# Minibinder mutations against a bdelloid thioredoxin domain-containing protein

The target is a thioredoxin domain-containing protein from Bdelloidea.

Target sequence: MTTDVASLAQFNNIQANVSPKTELIVLFFFDRRHEDCERIERYVNLWSEDDDYINRVLIIKCNKQSCNPDIFEKYNVKAIPIFLFIKNNKQVAPPSTESVDKIEAIINGLLGIEN

Starting minibinder: NLSEEEKAEKLREFKRLARELLAKIKKELDLDDPKLRENISNIREVIKEEGSSEEKVKRRIDVMADTLEHIKEKHPEAFQKLKRQFKPVAKVYA

Modelled complex:
């Protein structure tokens, strides 16, 4: 399941009400106007249909075009695209700007899934 | 900046995966859906194209995204069978 957020307040509310089945929140900071980000976003959307991630990973999309800067400022996001990995309101891995293959490897490691 | 050899390799992989996806779409779905027939025709077109200009790559991505969204919306049970086939195609240019 992927969810666009417009602000830090919206994200905080989602985080406070997250299902107990959810093991990981992935924040995806991007700008939908850039072709590179558009390509990555289309692939990221398929993570919500992945049998290994469904109901376990919550994908939060922070589109710079439509999102209040407050959430970018909260997480000190200076370059995009970038992925953050959050569990129990804490970052559980370094932010990553790497390829989608490497991002999937990070997610799998955090979920205990074999690569 | 991809080399010409790298672009050609990505195109070969895209074509291989797109052909596999197209075969599975035809197997799993009734073609009594005009939009789906249009999507299939567009997939055939992009499989035949040579070269990897930015415009051609964008069209390959757009055709697959449009096909995915249509199948997901109008044929959700078939989508569940096809989603594993869509993911590798989407990855080629991601």
């Amino acid at each position: 399941m992927t969810t666009d957020v417009a602000s830090l307040a919206q994200f905080n509310n989602i985080q406070a009400n997250v299902s107990p089945k959810t093991e990981l929140i992935v924040l995806f900071f991007f700008d939908r106007r850039h072709e590179d980000c558009e390509r990555i976003e289309r692939y990221v959307n398929l993570w919500s249909e992945d049998d290994d991630y469904i109901n376990r990973v919550l994908i939060i999309k922070c589109n710079k075009q439509s999102c209040n800067p407050d959430i970018f400022e909260k997480y000190n996001v200076k370059a995009i695209p970038i992925f953050l990995f959050i569990k129990n309101n804490k970052q559980v891995a370094p932010p990553s700007t790497e390829s989608v293959d490497k991002i999937e490897a990070i997610i799998n490691g955090l979920l205990g899934i074999e690569n | 900046n991809l080399s010409e050899e790298e672009k050609a390799e990505k195109l070969r992989e895209f074509k291989r995966l797109a052909r596999e996806l197209l075969a599975k779409i035809k197997k799993e779905l009734d073609l009594d859906d005009p939009k789906l027939r249009e999507n299939i025709s567009n997939i055939r077109e992009v499989i035949k194209e040579e070269g990897s200009s930015e415009e051609k790559v964008k069209r390959r991505i757009d055709v697959m995204a449009d096909t995915l969204e249509h199948i997901k919306e109008k044929h959700p049970e078939a989508f569940q069978k096809l989603k594993r086939q869509f993911k590798p195609v989407a990855k080629v240019y991601a």

All structures and changes in binding are computational predictions, not measurements.

## 1. A65P, Q80I and K87N

The binder mutant A65P/Q80I/K87N scores far below the starting design, which remains the current lead. No reliable binding pose is predicted. In the starting design, A65 on binder helix 3 rests against target R42, and Q80 on helix 4 only grazes target E49. K87, also on helix 4, packs against target Y43 and L46 and forms salt bridges with D50 and E104. Proline may distort helix 3, and asparagine lacks lysine's reach and charge, but these effects are not separated.

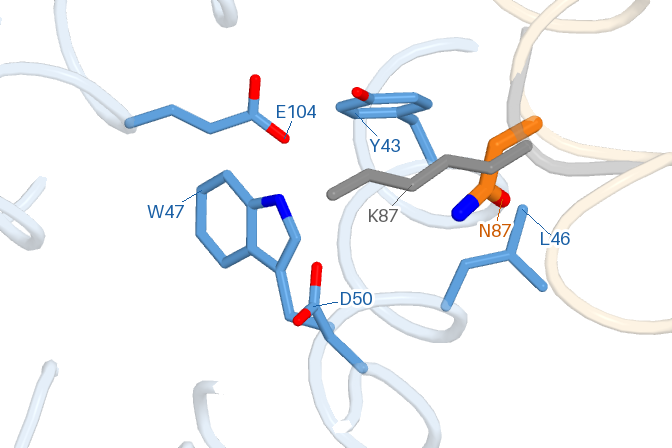
K87N overlaid on the earlier pose near target Y43, L46, D50 and E104, with the old side chain gray, the new one orange and target residues blue. In every panel, a dashed line is a polar contact in that particular model; the text goes by what most predictions agree on, which may be fewer bonds.

## 2. K72Q and K87L

Combining K72Q with K87L is computed to be strongly unfavorable, and the starting design is kept. The mutant has no dependable pose. Binder K72, on helix 3, normally pairs with target E49, while K87 pairs with target D50 and E104. Both replacements are neutral, so losing positive charge opposite this acidic surface is a plausible cause.

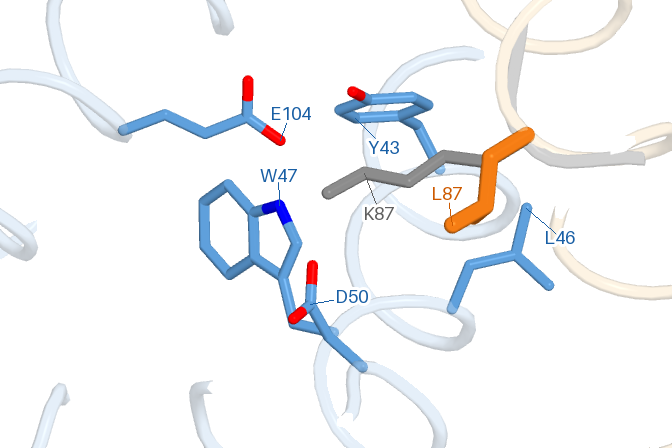
K87L overlaid on the earlier pose, with target Y43, L46, W47, D50 and E104.

## 3. A65L and K91R

With A65L and K91R, the binder ranks higher and becomes the current lead. L65 keeps alanine's contact with target R42 and extends to Y43. On helix 4, R91 retains the salt bridge to target E104 and the packing on D101, but loses lysine's salt bridge to D101 and its contact with Y43.

The pose also shifts. Binder E54 no longer sits near the like-charged target E35, while binder K58 pairs with E35 and lies against the positive R39. Binder F79 and K83 stop packing on target E49. Fuller nonpolar contact at position 65 may help, though neither mutation is tested alone.

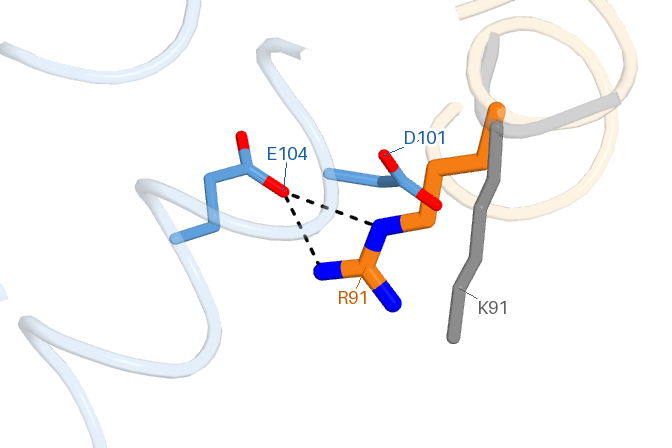
K91R beside target D101 and E104, with the old binder overlaid on the new pose.

## 4. K58N, L68A and K83Y

The K58N/L68A/K83Y mutant scores about level with the current lead and is not carried forward. On helix 3, N58 still touches target R39 but sheds both the like-charge pairing with it and the salt bridge to E35. A68 meets target L46 with a much smaller side chain. On helix 4, Y83 trades lysine's salt bridge to target D50 for a hydrogen bond and packs against L46, E49 and D50.

Binder F79 and Q80 gain contacts with target E49, while R91 stops packing on D101. Gains and losses may be cancelling.

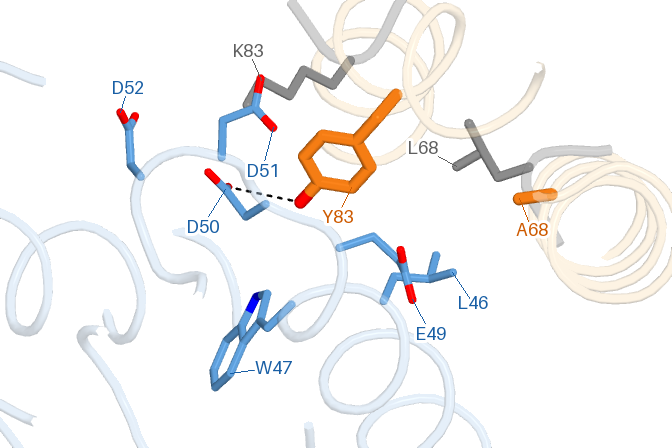
K83Y and L68A, with target L46, W47, E49, D50, D51 and D52.

## 5. I61V and E69D

I61V together with E69D ranks far lower than the current lead, and both are dropped. The model cannot place the mutant reliably. In the lead, these helix 3 residues serve different roles: I61 packs against target Y43, and E69 forms a salt bridge with target R42. Each mutation preserves the chemistry but removes one carbon, which suggests that reach matters at one or both positions.

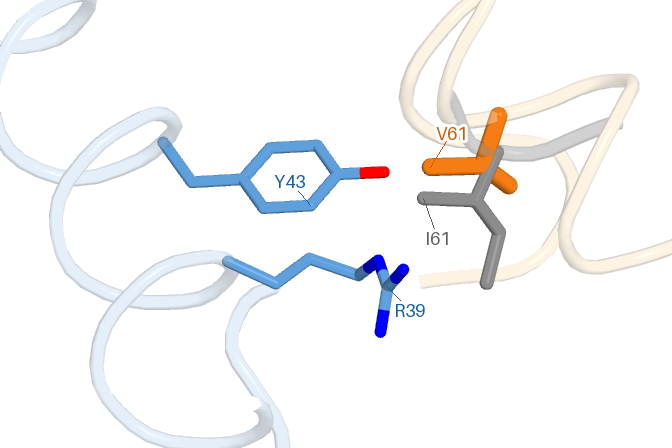
I61V next to target R39 and Y43.

## 6. E69D, K83H and R91M

The combination of E69D, K83H and R91M is computed to be highly unfavorable, so the current lead stands. No convincing pose emerges. The shorter aspartate may fail to reach target R42, while mostly neutral histidine and nonpolar methionine are poor substitutes in the salt bridges to target D50 and E104. E69D is shared with the previous mutant, making it a suspect without establishing its role.

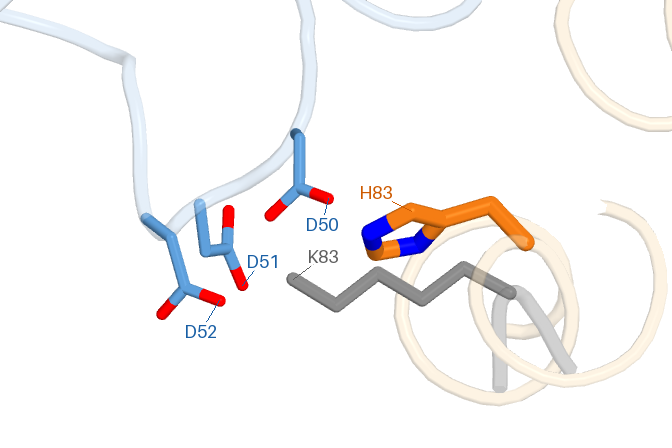
K83H overlaid on the earlier pose, near target D50, D51 and D52.

## 7. K58N, E69Q and Q80E

A mutant carrying K58N, E69Q and Q80E scores well below the current lead and is discarded. Its placement on the target is uncertain. E69Q removes the charge that pairs with target R42. Binder Q80 hydrogen-bonds to the backbone of target E49 and D51, and glutamate would bring a negative charge to that acidic stretch. K58N is tolerated in mutant 4, so the other two mutations are likelier causes.

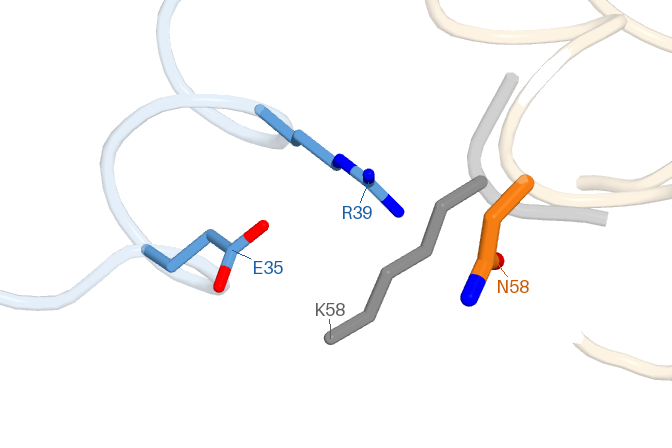
K58N with target E35 and R39.

## 8. R91V

R91V alone leaves the score essentially unchanged, and the current lead keeps its arginine. Valine still packs against target D101 but cannot form the salt bridge to E104, and binder A94 loses its contact with D101. That salt bridge therefore appears to contribute little, and its loss is unlikely to explain mutant 6.

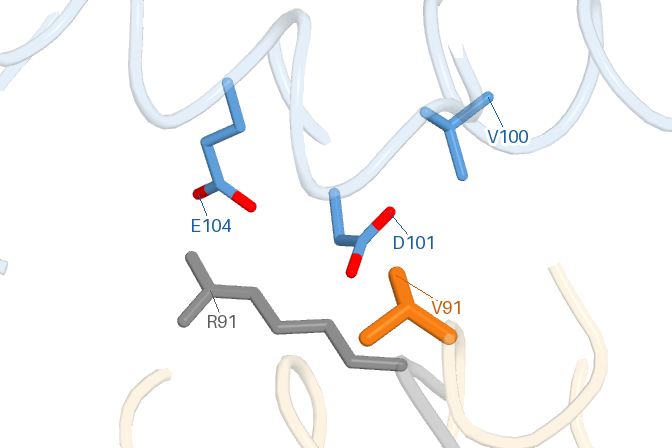
R91V facing target V100, D101 and E104.

## 9. D62E, E69Y and R91I

Introducing D62E, E69Y and R91I ranks the binder far lower, and none is retained. No trustworthy pose is found. Binder D62, on helix 3, pairs with target R39 and R42, and glutamate keeps that charge on a longer side chain. Isoleucine at 91 resembles the tolerated valine. Suspicion again falls on position 69, where tyrosine cannot form a salt bridge with target R42.

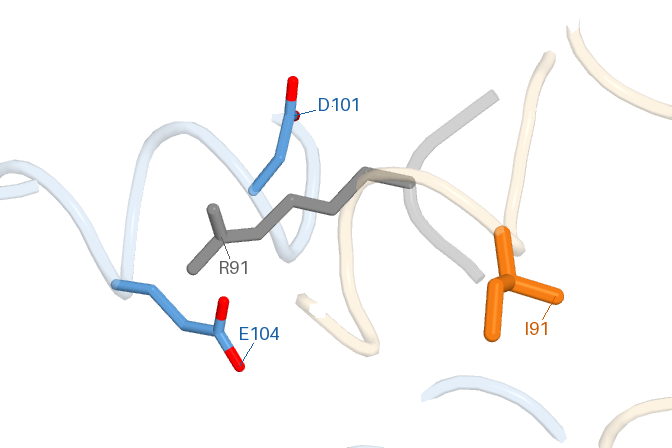
R91I overlaid on the earlier pose, beside target D101 and E104.

## 10. L65M and K87Y

The L65M/K87Y pair is computed to be very unfavorable and is set aside. The mutant lacks a well-defined pose. Methionine offers a more flexible nonpolar side chain where binder L65 packs against target R42 and Y43. Tyrosine removes the charge with which binder K87 pairs with target D50. The latter is the more drastic chemical change and fits mutants 1 and 2, although L65M may also contribute.

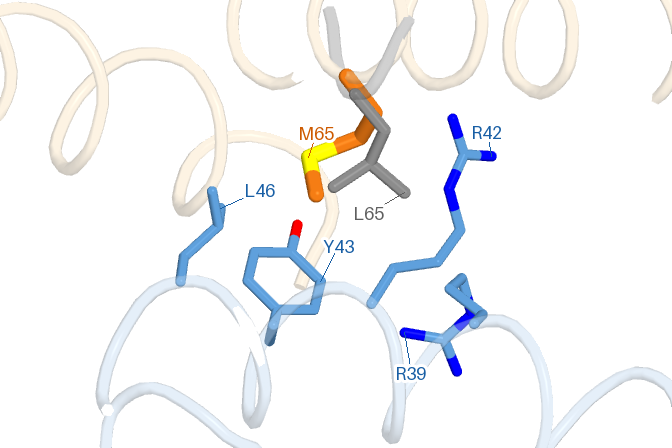
L65M among target R39, R42, Y43 and L46.

## 11. I61V, E69K and Q80I

With I61V, E69K and Q80I, the design scores far below the current lead, which is unchanged. The model settles on no reliable pose. Lysine at 69 would face target R42 with a like charge. Isoleucine at 80 has no side-chain group to hydrogen-bond with the backbone of target E49 and D51, and valine at 61 offers less surface to target Y43. Any of these could contribute.

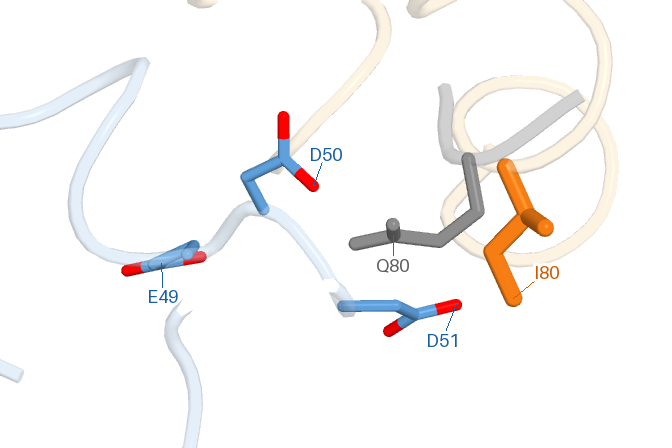
Q80I overlaid on the earlier pose, with target E49, D50 and D51.

## 12. R19E, K58N and R84K

The R19E/K58N/R84K mutant ranks higher and takes over as the current lead. Binder positions 19, on helix 1, and 84, on helix 4, make no persistent target contact before or after mutation. N58 gives up the salt bridge to target E35 but stays against R39 without lysine's positive charge, and binder F79 regains its packing on target E49. Relief of repulsion from R39 may help, though K58N is not isolated and brings no net gain in the combination of mutant 4.

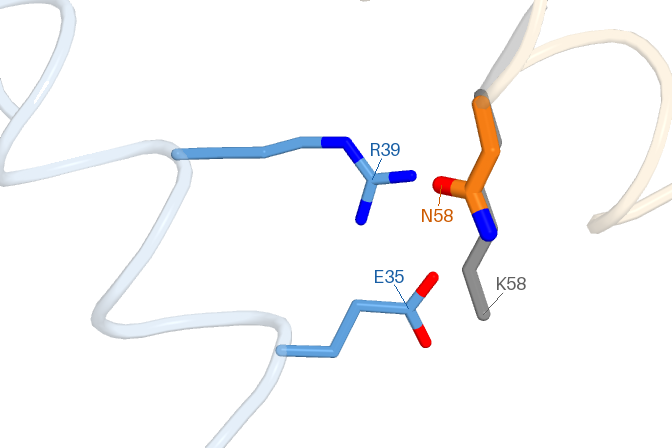
K58N alongside target E35 and R39.

## 13. E69I

On its own, E69I is computed to be strongly unfavorable, and glutamate stays in the current lead. Replacing the salt-bridge partner of target R42 with a nonpolar side chain is enough to leave no credible pose. Together with the mutants containing aspartate, glutamine, tyrosine or lysine here, this suggests that position 69 needs both the negative charge and the length of glutamate.

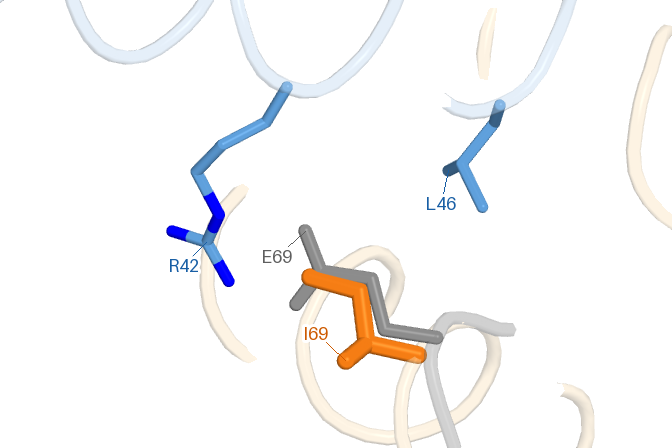
E69I near target R42 and L46.

## 14. K83Y

The single mutant K83Y scores above the current lead and replaces it. Lysine packs against target D50 and forms a salt bridge with it. Tyrosine keeps the packing, substitutes a hydrogen bond and adds contact with target L46, while binder K87 loses a salt bridge to target E104.

The ring probably suits this boundary between a nonpolar patch and an acidic loop. Its benefit may be offset by L68A in mutant 4, although the backgrounds also differ at positions 19 and 84.

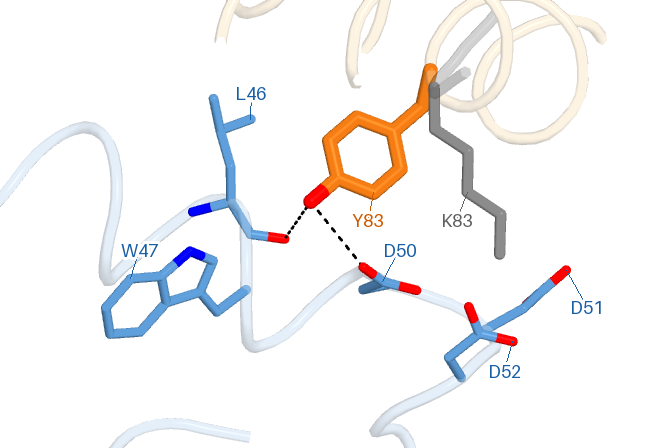
K83Y with target L46, W47, D50, D51 and D52.

## 15. L65V, D66E and K72Q

L65V, D66E and K72Q together rank much lower than the current lead and are not adopted. The predicted pose is unreliable. All three lie on helix 3, where L65 packs against target R42 and Y43, D66 forms a salt bridge with R42, and K72 lies against E49. Valine is shorter than leucine and less suited to a helix, glutamate may displace the salt bridge, and glutamine removes a charge beside E49. Their contributions remain unresolved.

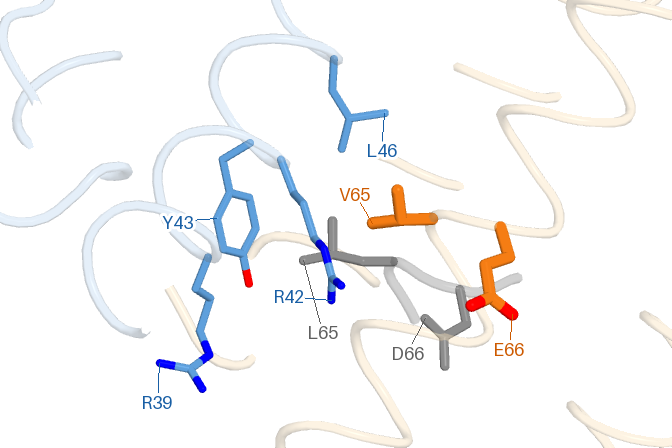
L65V and D66E, with target R39, R42, Y43 and L46.

## 16. K84V

K84V is computed to be roughly neutral, so the current lead retains lysine. Neither side chain makes a lasting contact with the target, which probably explains why the position tolerates such a different residue in this background.

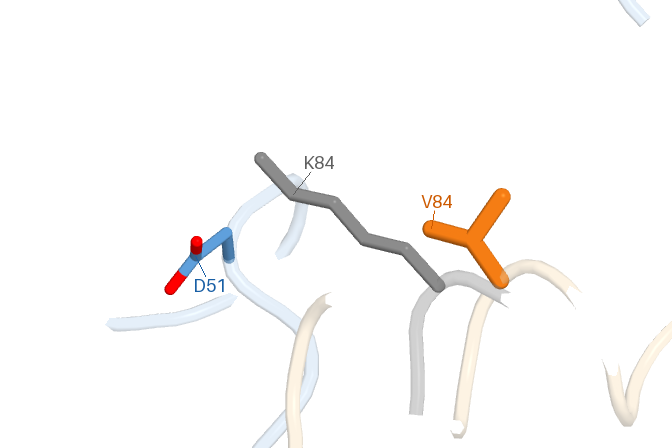
K84V and target D51.

## 17. A90L

A90L ranks higher and is carried forward into the current lead. Near the end of helix 4, both alanine and leucine pack against target Y43, and no new partner appears. The larger nonpolar side chain presumably covers more of the aromatic ring, improving an existing contact.

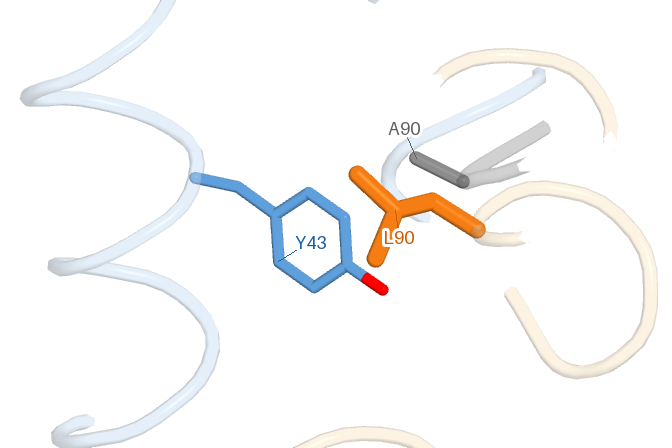
A90L against target Y43.

## 18. D62I, L68F and R91Y

The D62I/L68F/R91Y mutant scores above the current lead and succeeds it. I62 forfeits aspartate's salt bridges with target R39 and R42 and only brushes R42. F68 keeps the contact with target L46 using a larger side chain. Y91 exchanges arginine's salt bridge to target E104 for packing against Y43, V100, D101 and E104, with hydrogen bonds to W47 and E104.

Elsewhere, binder K84 pairs with target D52, K87 regains its salt bridge to E104, and the backbone of L90 hydrogen-bonds to Y43. Binder N58 stops packing on target R39. The broad contact made by Y91 is a plausible source of the gain, but the three mutations are only tested together.

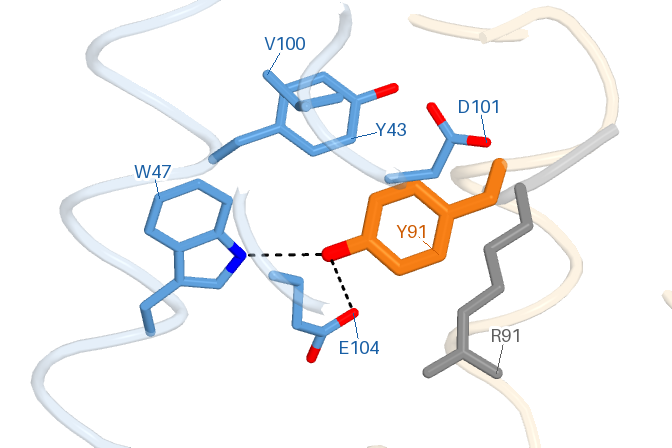
R91Y among target Y43, W47, V100, D101 and E104.

## 19. I61V, Q80A and K87N

Combining I61V, Q80A and K87N is computed to be highly unfavorable, and the current lead is retained. No dependable pose results. Valine trims the side chain that packs against target R39 and Y43. Alanine removes the amide that hydrogen-bonds to target D51 and the E49 backbone, and asparagine cannot keep the salt bridges to target D50 and E104. Each position is altered in earlier low-scoring mutants, but never alone.

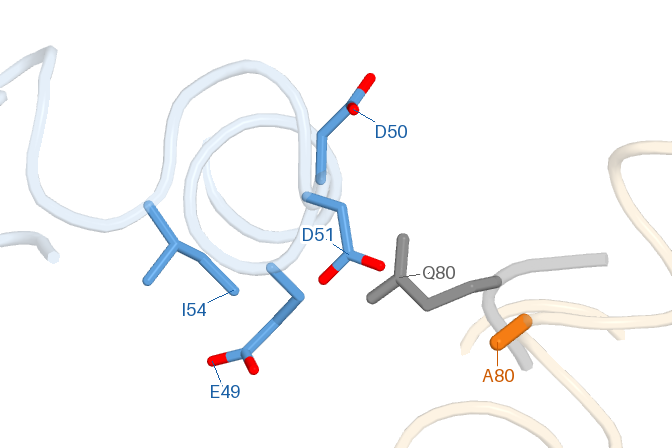
Q80A overlaid on the earlier pose, with target E49, D50, D51 and I54.

## The best design and what the predictions favor

Mutant 18 is the best design overall. It ranks far higher than the starting design and has a confidently predicted interface. Relative to the start, it carries R19E, K58N, D62I, A65L, L68F, K83Y, R84K, A90L and K91Y.

Final sequence: NLSEEEKAEKLREFKRLAEELLAKIKKELDLDDPKLRENISNIREVIKEEGSSEEKVNRRIIVMLDTFEHIKEKHPEAFQKLYKQFKPVLYVYA

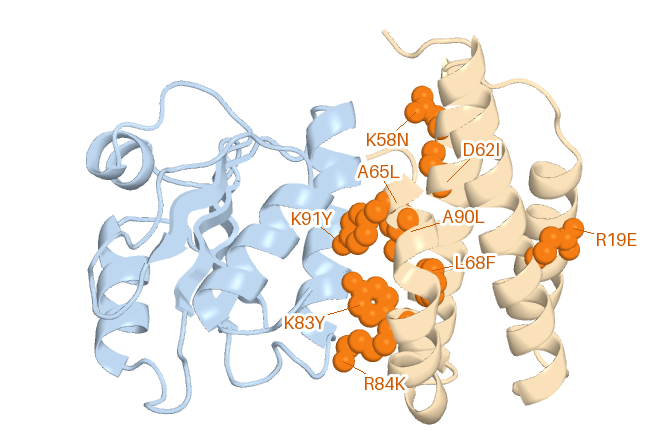
The whole final complex, with the target pale blue, the binder pale orange and side chains that differ from the start as orange spheres.

The predictions favor large nonpolar or aromatic side chains from binder helices 3 and 4 over target Y43 and L46. Binder I61, L65, L90 and Y91 surround Y43, while F68, F79 and Y83 cover L46. A90L and K83Y each improve predicted binding alone, whereas L65, F68 and Y91 are supported only in combinations. Tyrosine appears suited to places where nonpolar surface borders polar groups, as Y91 also hydrogen-bonds to target W47 and E104.

Around this core, the model favors selected polar contacts. Target R42 pairs with binder D66 and E69, and glutamate at 69 is the clearest requirement. On the target's acidic side, binder K87 pairs with D50 and E104, Q80 hydrogen-bonds around E49 and D51, and K72 lies against E49. Neutral N58 hydrogen-bonds to target R39. Charge appears dispensable at binder positions 58, 62, 83 and 91, and at 84 before it gains its salt bridges to target D50 and D52.

The predictions argue against replacing E69 and, less directly, against changing K87, Q80 or K72, shortening I61 or L65, or placing proline within helix 3. Every mutant with one of these changes scores far below the design it is made from, although only E69I shows the effect in isolation.